Researcher: The target is the tRNAHis guanylyltransferase catalytic domain-containing protein from Vulcanisaeta.
Target sequence: MGSVDVLSLLVSANPVELERDFDSRVITSIVKPPIVVRLDGAGFGKALRDFTWPRDERVHRALLRAAMELMRTFSGEYALVISDEINVFLLSYMPFNGREYKLVSSMAGLASAIVSNALNRVLYFDARVIPLNDSCHDVARYMLYRVRVGFNNYHVEIAQRSRAVPPESTPHIVDVIKALGGPRLTWESLGTCLVRARVELEGVDKRSGERVRYVRRRIIERNPIDVINELNRCGSNVQ
Starting minibinder: MRRRRLTKEELLERMEEYFKLMDKIAEEIKKNKGNKELRDKLWDMYIEVFIEFFRFYKEAEKLEEEE

The predicted pose of the binder on its target:
Amino acid sequence: MGSVDVLSLLVSANPVELERDFDSRVITSIVKPPIVVRLDGAGFGKALRDFTWPRDERVHRALLRAAMELMRTFSGEYALVISDEINVFLLSYMPFNGREYKLVSSMAGLASAIVSNALNRVLYFDARVIPLNDSCHDVARYMLYRVRVGFNNYHVEIAQRSRAVPPESTPHIVDVIKALGGPRLTWESLGTCLVRARVELEGVDKRSGERVRYVRRRIIERNPIDVINELNRCGSNVQ
Amino acid sequence: MRRRRLTKEELLERMEEYFKLMDKIAEEIKKNKGNKELRDKLWDMYIEVFIEFFRFYKEAEKLEEEE
Repeated sequence: MGSVDVLSLLVSANPVELERDFDSRVITSIVKPPIVVRLDGAGFGKALRDFTWPRDERVHRALLRAAMELMRTFSGEYALVISDEINVFLLSYMPFNGREYKLVSSMAGLASAIVSNALNRVLYFDARVIPLNDSCHDVARYMLYRVRVGFNNYHVEIAQRSRAVPPESTPHIVDVIKALGGPRLTWESLGTCLVRARVELEGVDKRSGERVRYVRRRIIERNPIDVINELNRCGSNVQ
Repeated sequence: MRRRRLTKEELLERMEEYFKLMDKIAEEIKKNKGNKELRDKLWDMYIEVFIEFFRFYKEAEKLEEEE
């Protein structure tokens, strides 16, 4: 073990060159907008078994808090929260110059920290990038896809728990809803969307002391069906 | 103003009609993967049917509550 190690010490090795060597080995791809990043809660069923099954409002509020912060931090235009998943839509700006590994690890890490803190237990997410074909119609299609999956799963789960259907059955959704006596059309089955909206606010002009009105963009909660409807009519002035 | 509300059975029949239509549209989407223009139109129809189902049922809930 010789002169190479000593020489590195004596020459004051340049850590920039060592960093470049190892950084060149990072496995990643470059992603471009529009995309959706879907975060799925890992093992939430077990970790939250003392919460209301299949949906708990406290969990939903924690996920919405995380989704809101993800939208702020990573410039998301929409989010959809349903079940134990968060979907964040990045339609124009791409953080980290599109490095997929940086995006998914940072988003999953941030959501995990926020939800764990809110619910006082260790909870974590994985994340995946799904490219979209456009910034409105395909967003609407993807949202409806996830809403339908969550809608179907919710109704099956409450029907199984109430014994309206056998717990091992996988009946068609129509039969499940009939057995329940009707569909449930709440945040539990449909989720919640977060959108950016222009909100008129009132402030005070520091010079005059007079009330003034100004517009700011805020992230607000909306019914996913209304958001899907508006997005599906992209390119028209009906929104 | 309507005096008559749909019965629970009538509501479930309407729900079944919506879901049958959605199933048919989904089948056509699957059969037409190579035809982007047709697939996009079928997706638009699928979305509209689900929105109509939602609105229909929410309106029925409102009428029931008003009594």
Everything said here about structure or binding is computed; none of these binders has been made or tested.

Researcher: What is the combination of Met15Arg, Asp44Leu and Glu61Tyr predicted to do to affinity for the target?

Modeller: It reduces it, by a large predicted margin, so the starting design remains the parent. In that parent, Met15 on helix 1 lies against the target's Val174 and Ile177. Asp44 on helix 2 only grazes His137, Arg141 and Asn232, and Glu61, near the end of that helix, has no steady contact. The variant has no reliable predicted placement, so its new contacts can't be read. One plausible reason is that Arg15 brings a positive charge to a greasy patch, but the three swaps can't be separated.

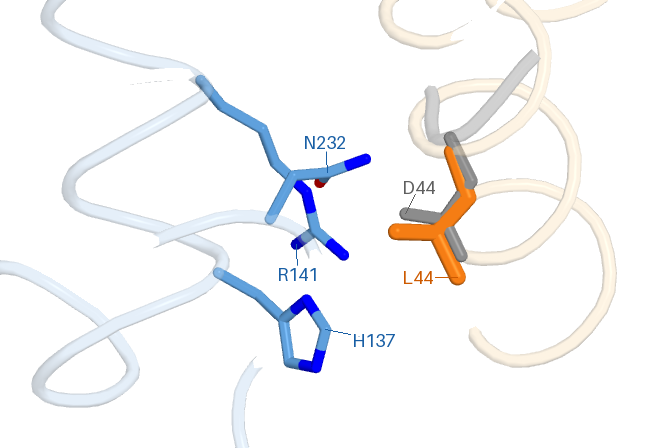
Asp44Leu laid onto the earlier design's pose, near the target's His137, Arg141 and Asn232, with the old side chain gray, the new one orange and the target's residues blue. In every panel, a dashed line is a polar contact in that particular model; the text follows the consensus of the predictions, so the two can differ.

Researcher: Would you expect Leu12Phe, Phe19Val and Phe54Met together to loosen this binder's hold on the target?

Modeller: Yes, it is predicted to loosen badly, and the parent stands. Leu12 touches the target only lightly, around Ile177, Lys178, Gly181 and Gly182. The other two do more: Phe19 on helix 1 packs against Arg148, Phe151, Ile173 and Val174, while Phe54 on helix 2 covers Leu185, Leu190 and Ile225. Again the model settles on no dependable pose. Losing two aromatic rings from greasy surfaces may be the problem, though no single swap can be blamed.

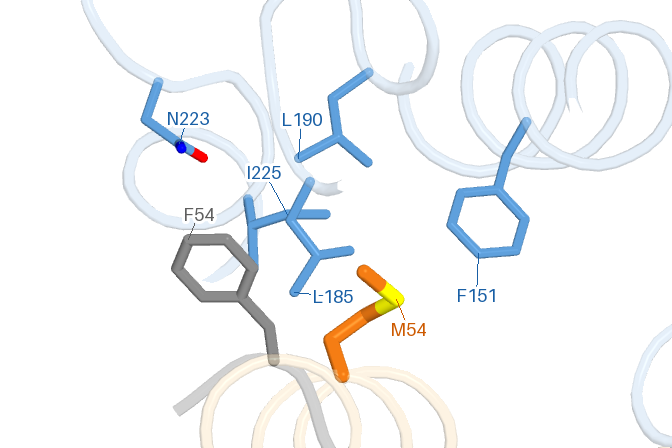
Phe54Met, with the target's Phe151, Leu185, Leu190, Asn223 and Ile225.

Researcher: Quick one: does Tyr57Ser make the binder bind the target better?

Modeller: No, predicted binding stays about the same, and the parent is kept. Tyr57 sits late in helix 2 and packs on the target's Pro183 and Leu185. Ser57 keeps the Leu185 contact but gives up Pro183. Nearby, Phe53 also loses Leu185, while on helix 1 Met15 picks up Pro183 and Phe19 picks up Ile177. Those gains perhaps offset the loss of a large aromatic side chain.

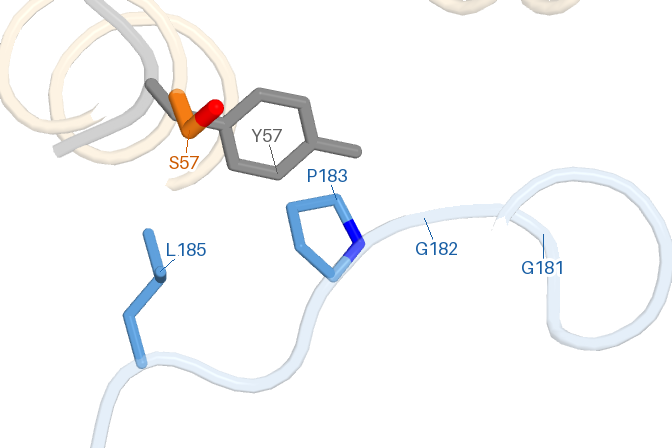
Tyr57Ser, with the target's Gly181, Gly182, Pro183 and Leu185.

Researcher: Does swapping in Leu12Ile, Met22Leu and Phe53Tyr reduce how well the binder is predicted to hold onto the target?

Modeller: Yes, the predicted hold is much reduced, so the parent doesn't change. Ile12 rests on Gly182 alone, and Leu22 brushes Arg148 just as Met22 does. The clearest change is on helix 2: Phe53 packs on Phe151, Pro183 and Leu185, whereas Tyr53 has only a faint contact with Pro183. Neighbours shift too, with Phe50 leaving Arg148 and Phe54 trading Leu190 and Ile225 for Phe151. Tyrosine's added polarity may suit this greasy spot poorly, but the swaps came as a set.

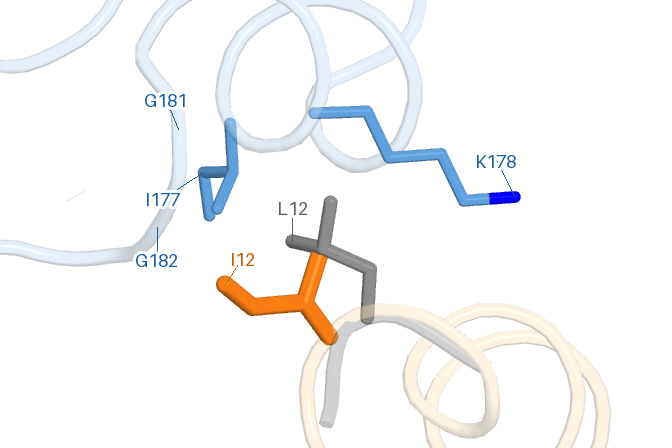
Leu12Ile, with the target's Ile177, Lys178, Gly181 and Gly182.

Researcher: Is predicted binding impaired by Phe50Gly?

Modeller: Yes, severely, and the parent holds its place. Phe50 is in the middle of helix 2, packed against Leu144, Arg148 and Ile225 of the target. With Gly50, no trustworthy pose comes out of the prediction. This is a lone swap, so the drop belongs to it. Glycine has no side chain to fill the space, and it also tends to destabilize helices; either effect could contribute.

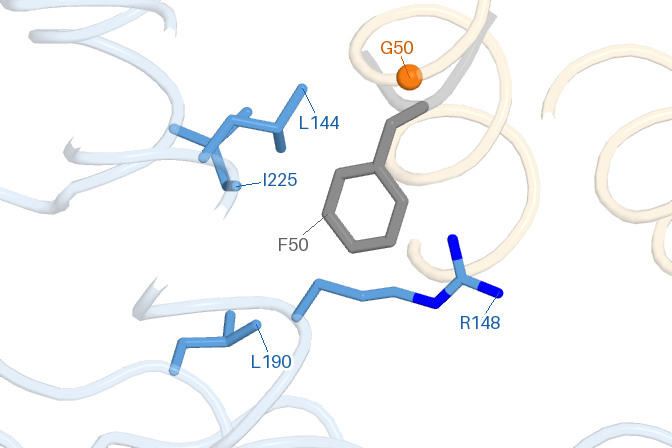
Phe50Gly, with the target's Leu144, Arg148, Leu190 and Ile225.

Researcher: Sort Glu61Tyr, on its own this time, into one of three bins: stronger binder, weaker binder, or no change.

Modeller: No change, as far as the prediction can tell; the parent stays. Glu61 lies near the tail of helix 2 without a steady target contact. Tyr61 does find one, its side chain hydrogen-bonding to the backbone of the target's Pro183. A single polar contact at the edge of the interface probably adds too little to shift the result.

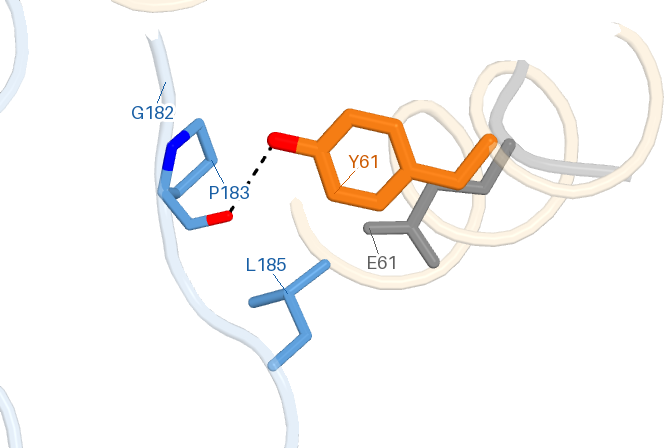
Glu61Tyr, with the target's Gly182, Pro183 and Leu185.

Researcher: What would Leu12Ile, Ile47Thr and Phe50Tyr do to predicted affinity?

Modeller: They reduce it sharply, leaving the parent as it is. Leu12 makes only light contact, but the helix 2 pair is central: Ile47 packs on Ala140, Arg141, Leu144 and Asn232, and Phe50 on Leu144, Arg148 and Ile225. The variant's pose is too uncertain to show what replaces those contacts. Thr47 and Tyr50 each put a hydroxyl where the parent is purely greasy, which may be costly, though the blame can't be divided.

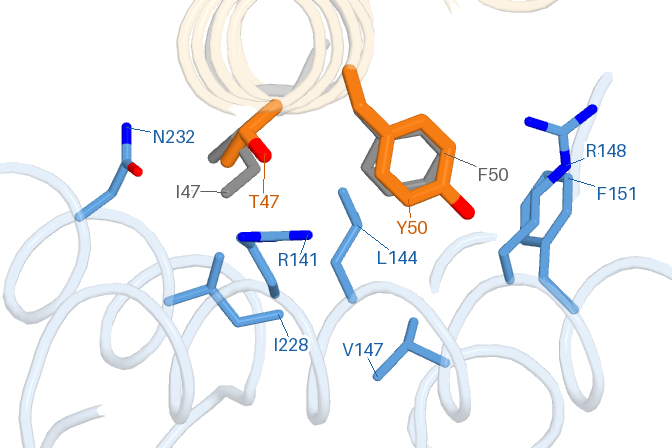
Phe50Tyr and Ile47Thr, with the target's Arg141, Leu144, Val147, Arg148, Phe151, Ile228 and Asn232.

Researcher: Would you expect Lys8Asn, Ile47Lys and Glu61Asp to loosen the binder's hold?

Modeller: Yes, by a wide predicted margin, and the parent is retained. Asn8, early in helix 1, keeps just a weak touch on Gly181, where Lys8 packs properly. Lys47 gains hydrogen bonds to His137 and Asn232 and still packs on Leu144 and Asn232, but it loses Ala140 and Arg141. Arg55 also gains a hydrogen bond to Asn229, and position 61 stays without steady contact. So new polar contacts don't rescue the set; a positive charge close to the target's Arg141 may be part of the reason.

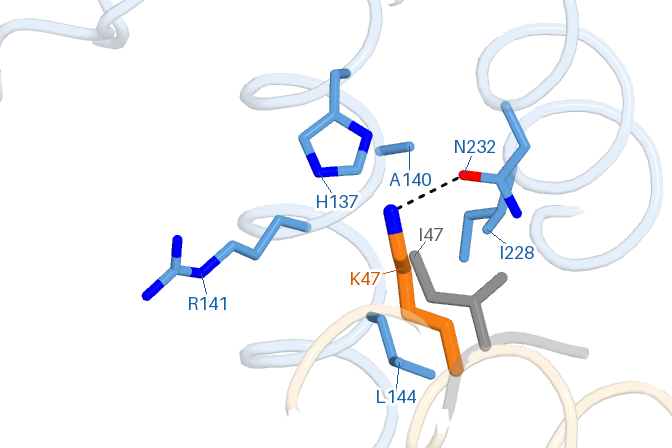
Ile47Lys, with the target's His137, Ala140, Arg141, Leu144, Ile228 and Asn232.

Researcher: Does Phe54Tyr make the binder bind the target better?

Modeller: Yes, predicted binding goes up, and this variant becomes the new parent. Tyr54 keeps everything Phe54 has on helix 2, packing on Leu185, Leu190 and Ile225, and adds a hydrogen bond to the target's Asn223. Arg55 also no longer sits close to the like-charged Arg233. The likeliest reason is that tyrosine keeps the aromatic ring while giving a polar neighbour a partner.

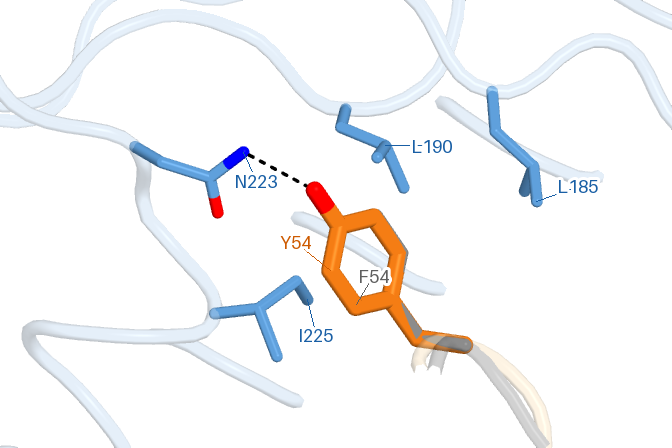
Phe54Tyr, with the target's Leu185, Leu190, Asn223 and Ile225.

Researcher: Starting from that Tyr54 parent, do Trp43Phe, Tyr46Asn and Ile47Leu reduce how well the binder holds on?

Modeller: Yes, the hold is predicted to be weaker, so the Tyr54 design remains the parent. All three are on helix 2. Phe43 still packs on Arg141, as Trp43 does. Leu47 gives up Arg141 but reaches Ile228, keeping Ala140, Leu144 and Asn232. Tyr46 changes most: it packs on Leu144 and hydrogen-bonds to Arg148, while Asn46 merely skims Arg148. Asparagine's smaller, non-aromatic side chain may be the weak point, but nothing here isolates it.

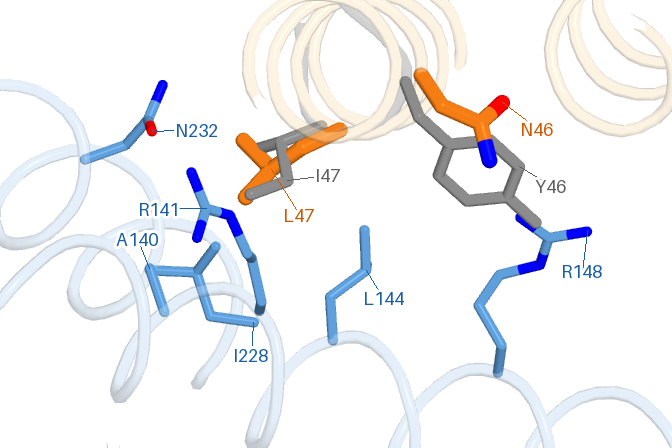
Ile47Leu and Tyr46Asn, with the target's Ala140, Arg141, Leu144, Arg148, Ile228 and Asn232.

Researcher: Is predicted binding impaired by Leu12Tyr, Lys36Arg and Tyr57Trp?

Modeller: Not at all; it's enhanced, and this variant takes over as the parent. On helix 1, Leu12 packs on Lys178. Tyr12 keeps that, adds Gly181, and hydrogen-bonds through its side chain to Gly181's backbone. Lys8 gains a similar bond there. Arg36 has no steady contact, and Trp57 packs on Pro183 and Leu185 just as Tyr57 does. There are losses, including Glu48's salt bridge with Arg233. Tyr12's mix of ring and hydroxyl may help most, but the three arrive together.

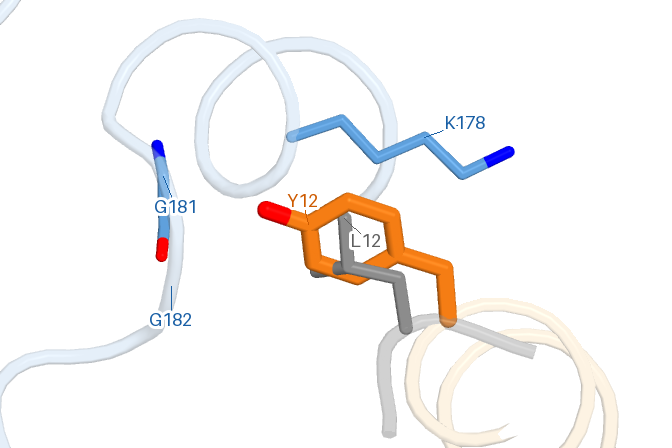
Leu12Tyr, with the target's Lys178, Gly181 and Gly182.

Researcher: Now put Met15Ser, Ile51Val and Arg55Tyr, made in the new parent, into a bin: stronger, weaker, or no change.

Modeller: Weaker, and by a lot in the prediction; the parent is unchanged. Ser15 loses Met15's packing on Ile177 and touches nothing steadily. Val51 keeps Ile51's contacts with Ile225 and Asn229, and Tyr55 gains a hydrogen bond to Asp226. Elsewhere on helix 1, Tyr12 drops its packing on Lys178 and its bond to Gly181, and Lys8 drops its own bond there. Small, polar Ser15 may be a poor fit beside Ile177, though the trio can't be untangled.

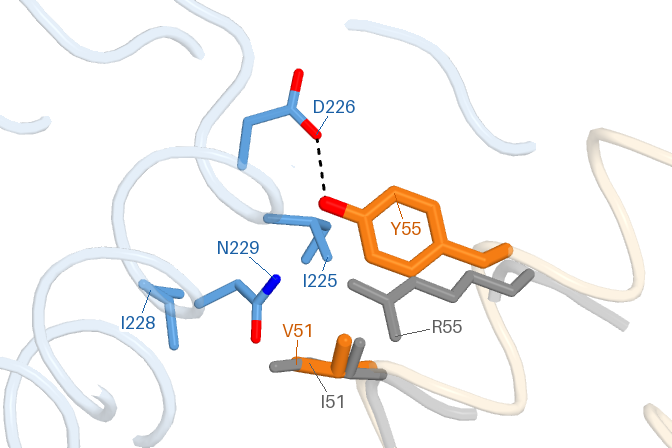
Ile51Val and Arg55Tyr, with the target's Ile225, Asp226, Ile228 and Asn229.

Researcher: What does Ile51Ala alone do to predicted affinity?

Modeller: It lowers it, plainly though not drastically, so the parent stays. Ile51 on helix 2 packs on the target's Ile225 and Asn229; Ala51 only grazes them. Trp43 swaps Tyr145 for Leu144, and Ile47 gains Ile228, but that doesn't make up the difference. Alanine's smaller greasy surface is the probable cause.

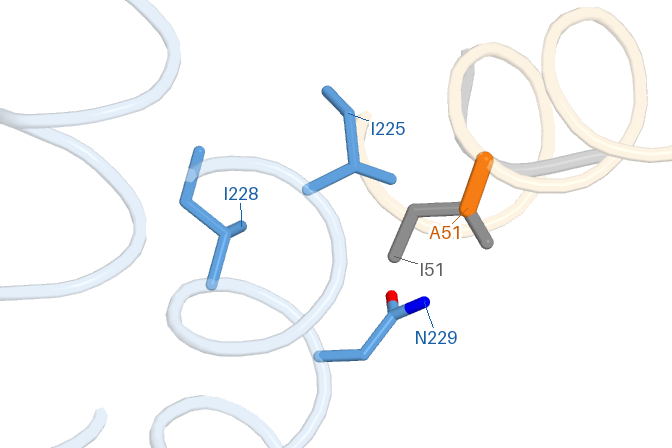
Ile51Ala, with the target's Ile225, Ile228 and Asn229.

Researcher: And Trp57Ala: would you expect it to loosen the hold?

Modeller: Yes, it is predicted to loosen, and the parent keeps Trp57. The contacts don't really explain this: Ala57 still packs on Pro183 and Leu185, and Phe53 even gains Phe151. Presumably the much smaller side chain covers less of the same surface.

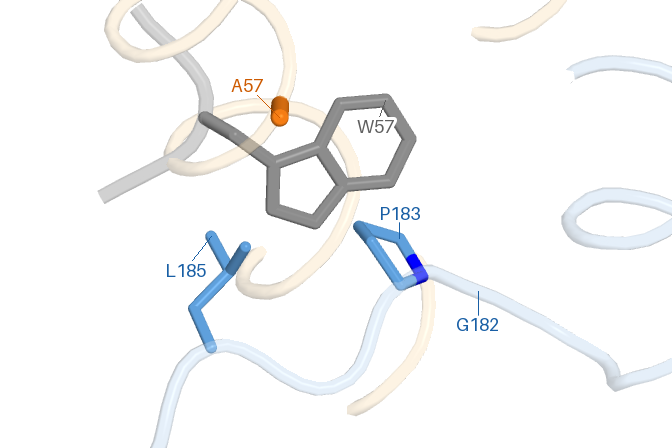
Trp57Ala, with the target's Gly182, Pro183 and Leu185.

Researcher: Does Glu48Gln make it bind better?

Modeller: No, predicted binding stays about the same, and the parent is kept. On helix 2, Glu48 lightly touches Asn232; Gln48 lightly touches Asn229 and Arg233 instead, and Arg36 starts packing on Asn133. Removing a charge probably matters little where contact is this slight.

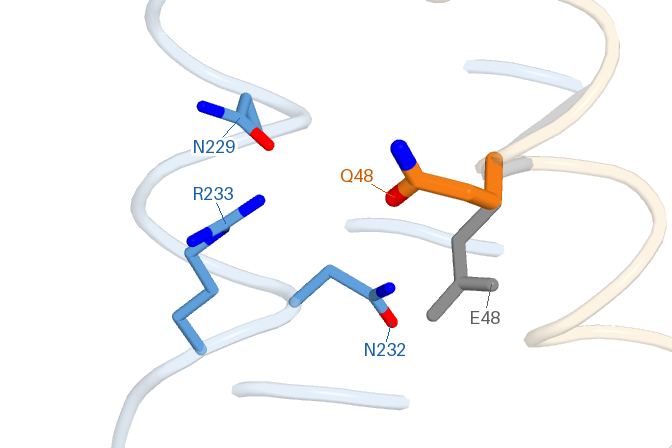
Glu48Gln, with the target's Asn229, Asn232 and Arg233.

Researcher: Which design ends up on top?

Modeller: The parent carrying Leu12Tyr, Lys36Arg, Phe54Tyr and Tyr57Trp, which is predicted to bind better than the starting design.
Final design: MRRRRLTKEELYERMEEYFKLMDKIAEEIKKNKGNRELRDKLWDMYIEVFIEFYRFWKEAEKLEEEE

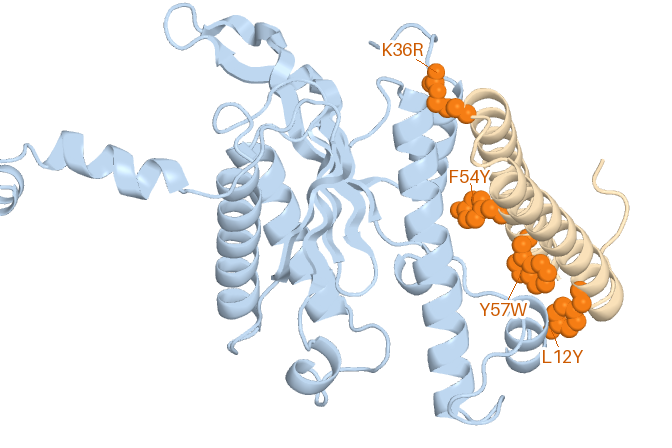
The whole final complex, target pale blue and binder pale orange, with the side chains that differ from the start as orange spheres.

Researcher: So what does this target want from a binder?

Modeller: The predictions favor a greasy, largely aromatic stripe along helix 2, with helix 1 supporting it. Position 50 needs a large side chain, since glycine alone is ruinous there; phenylalanine is the safe choice. Position 51 wants more bulk than alanine. Position 54 favors tyrosine, which pairs a ring with a hydrogen bond to Asn223. At 57, tryptophan beats alanine in the final design, yet serine for tyrosine cost nothing earlier, so that preference is softer.

Other lessons come only from grouped swaps. Keep Ile47, Phe53 and Tyr46 on helix 2, and Met15 and Phe19 on helix 1; be wary of putting charge or extra polarity at 15 or 47. Tyrosine at 12 looks promising near Gly181. Asp40 and Glu16, never varied, form salt bridges with Arg141 and Lys178, so acidic side chains seem sensible there. Positions 48 and 61 tolerate the single swaps tried, and offer little to gain.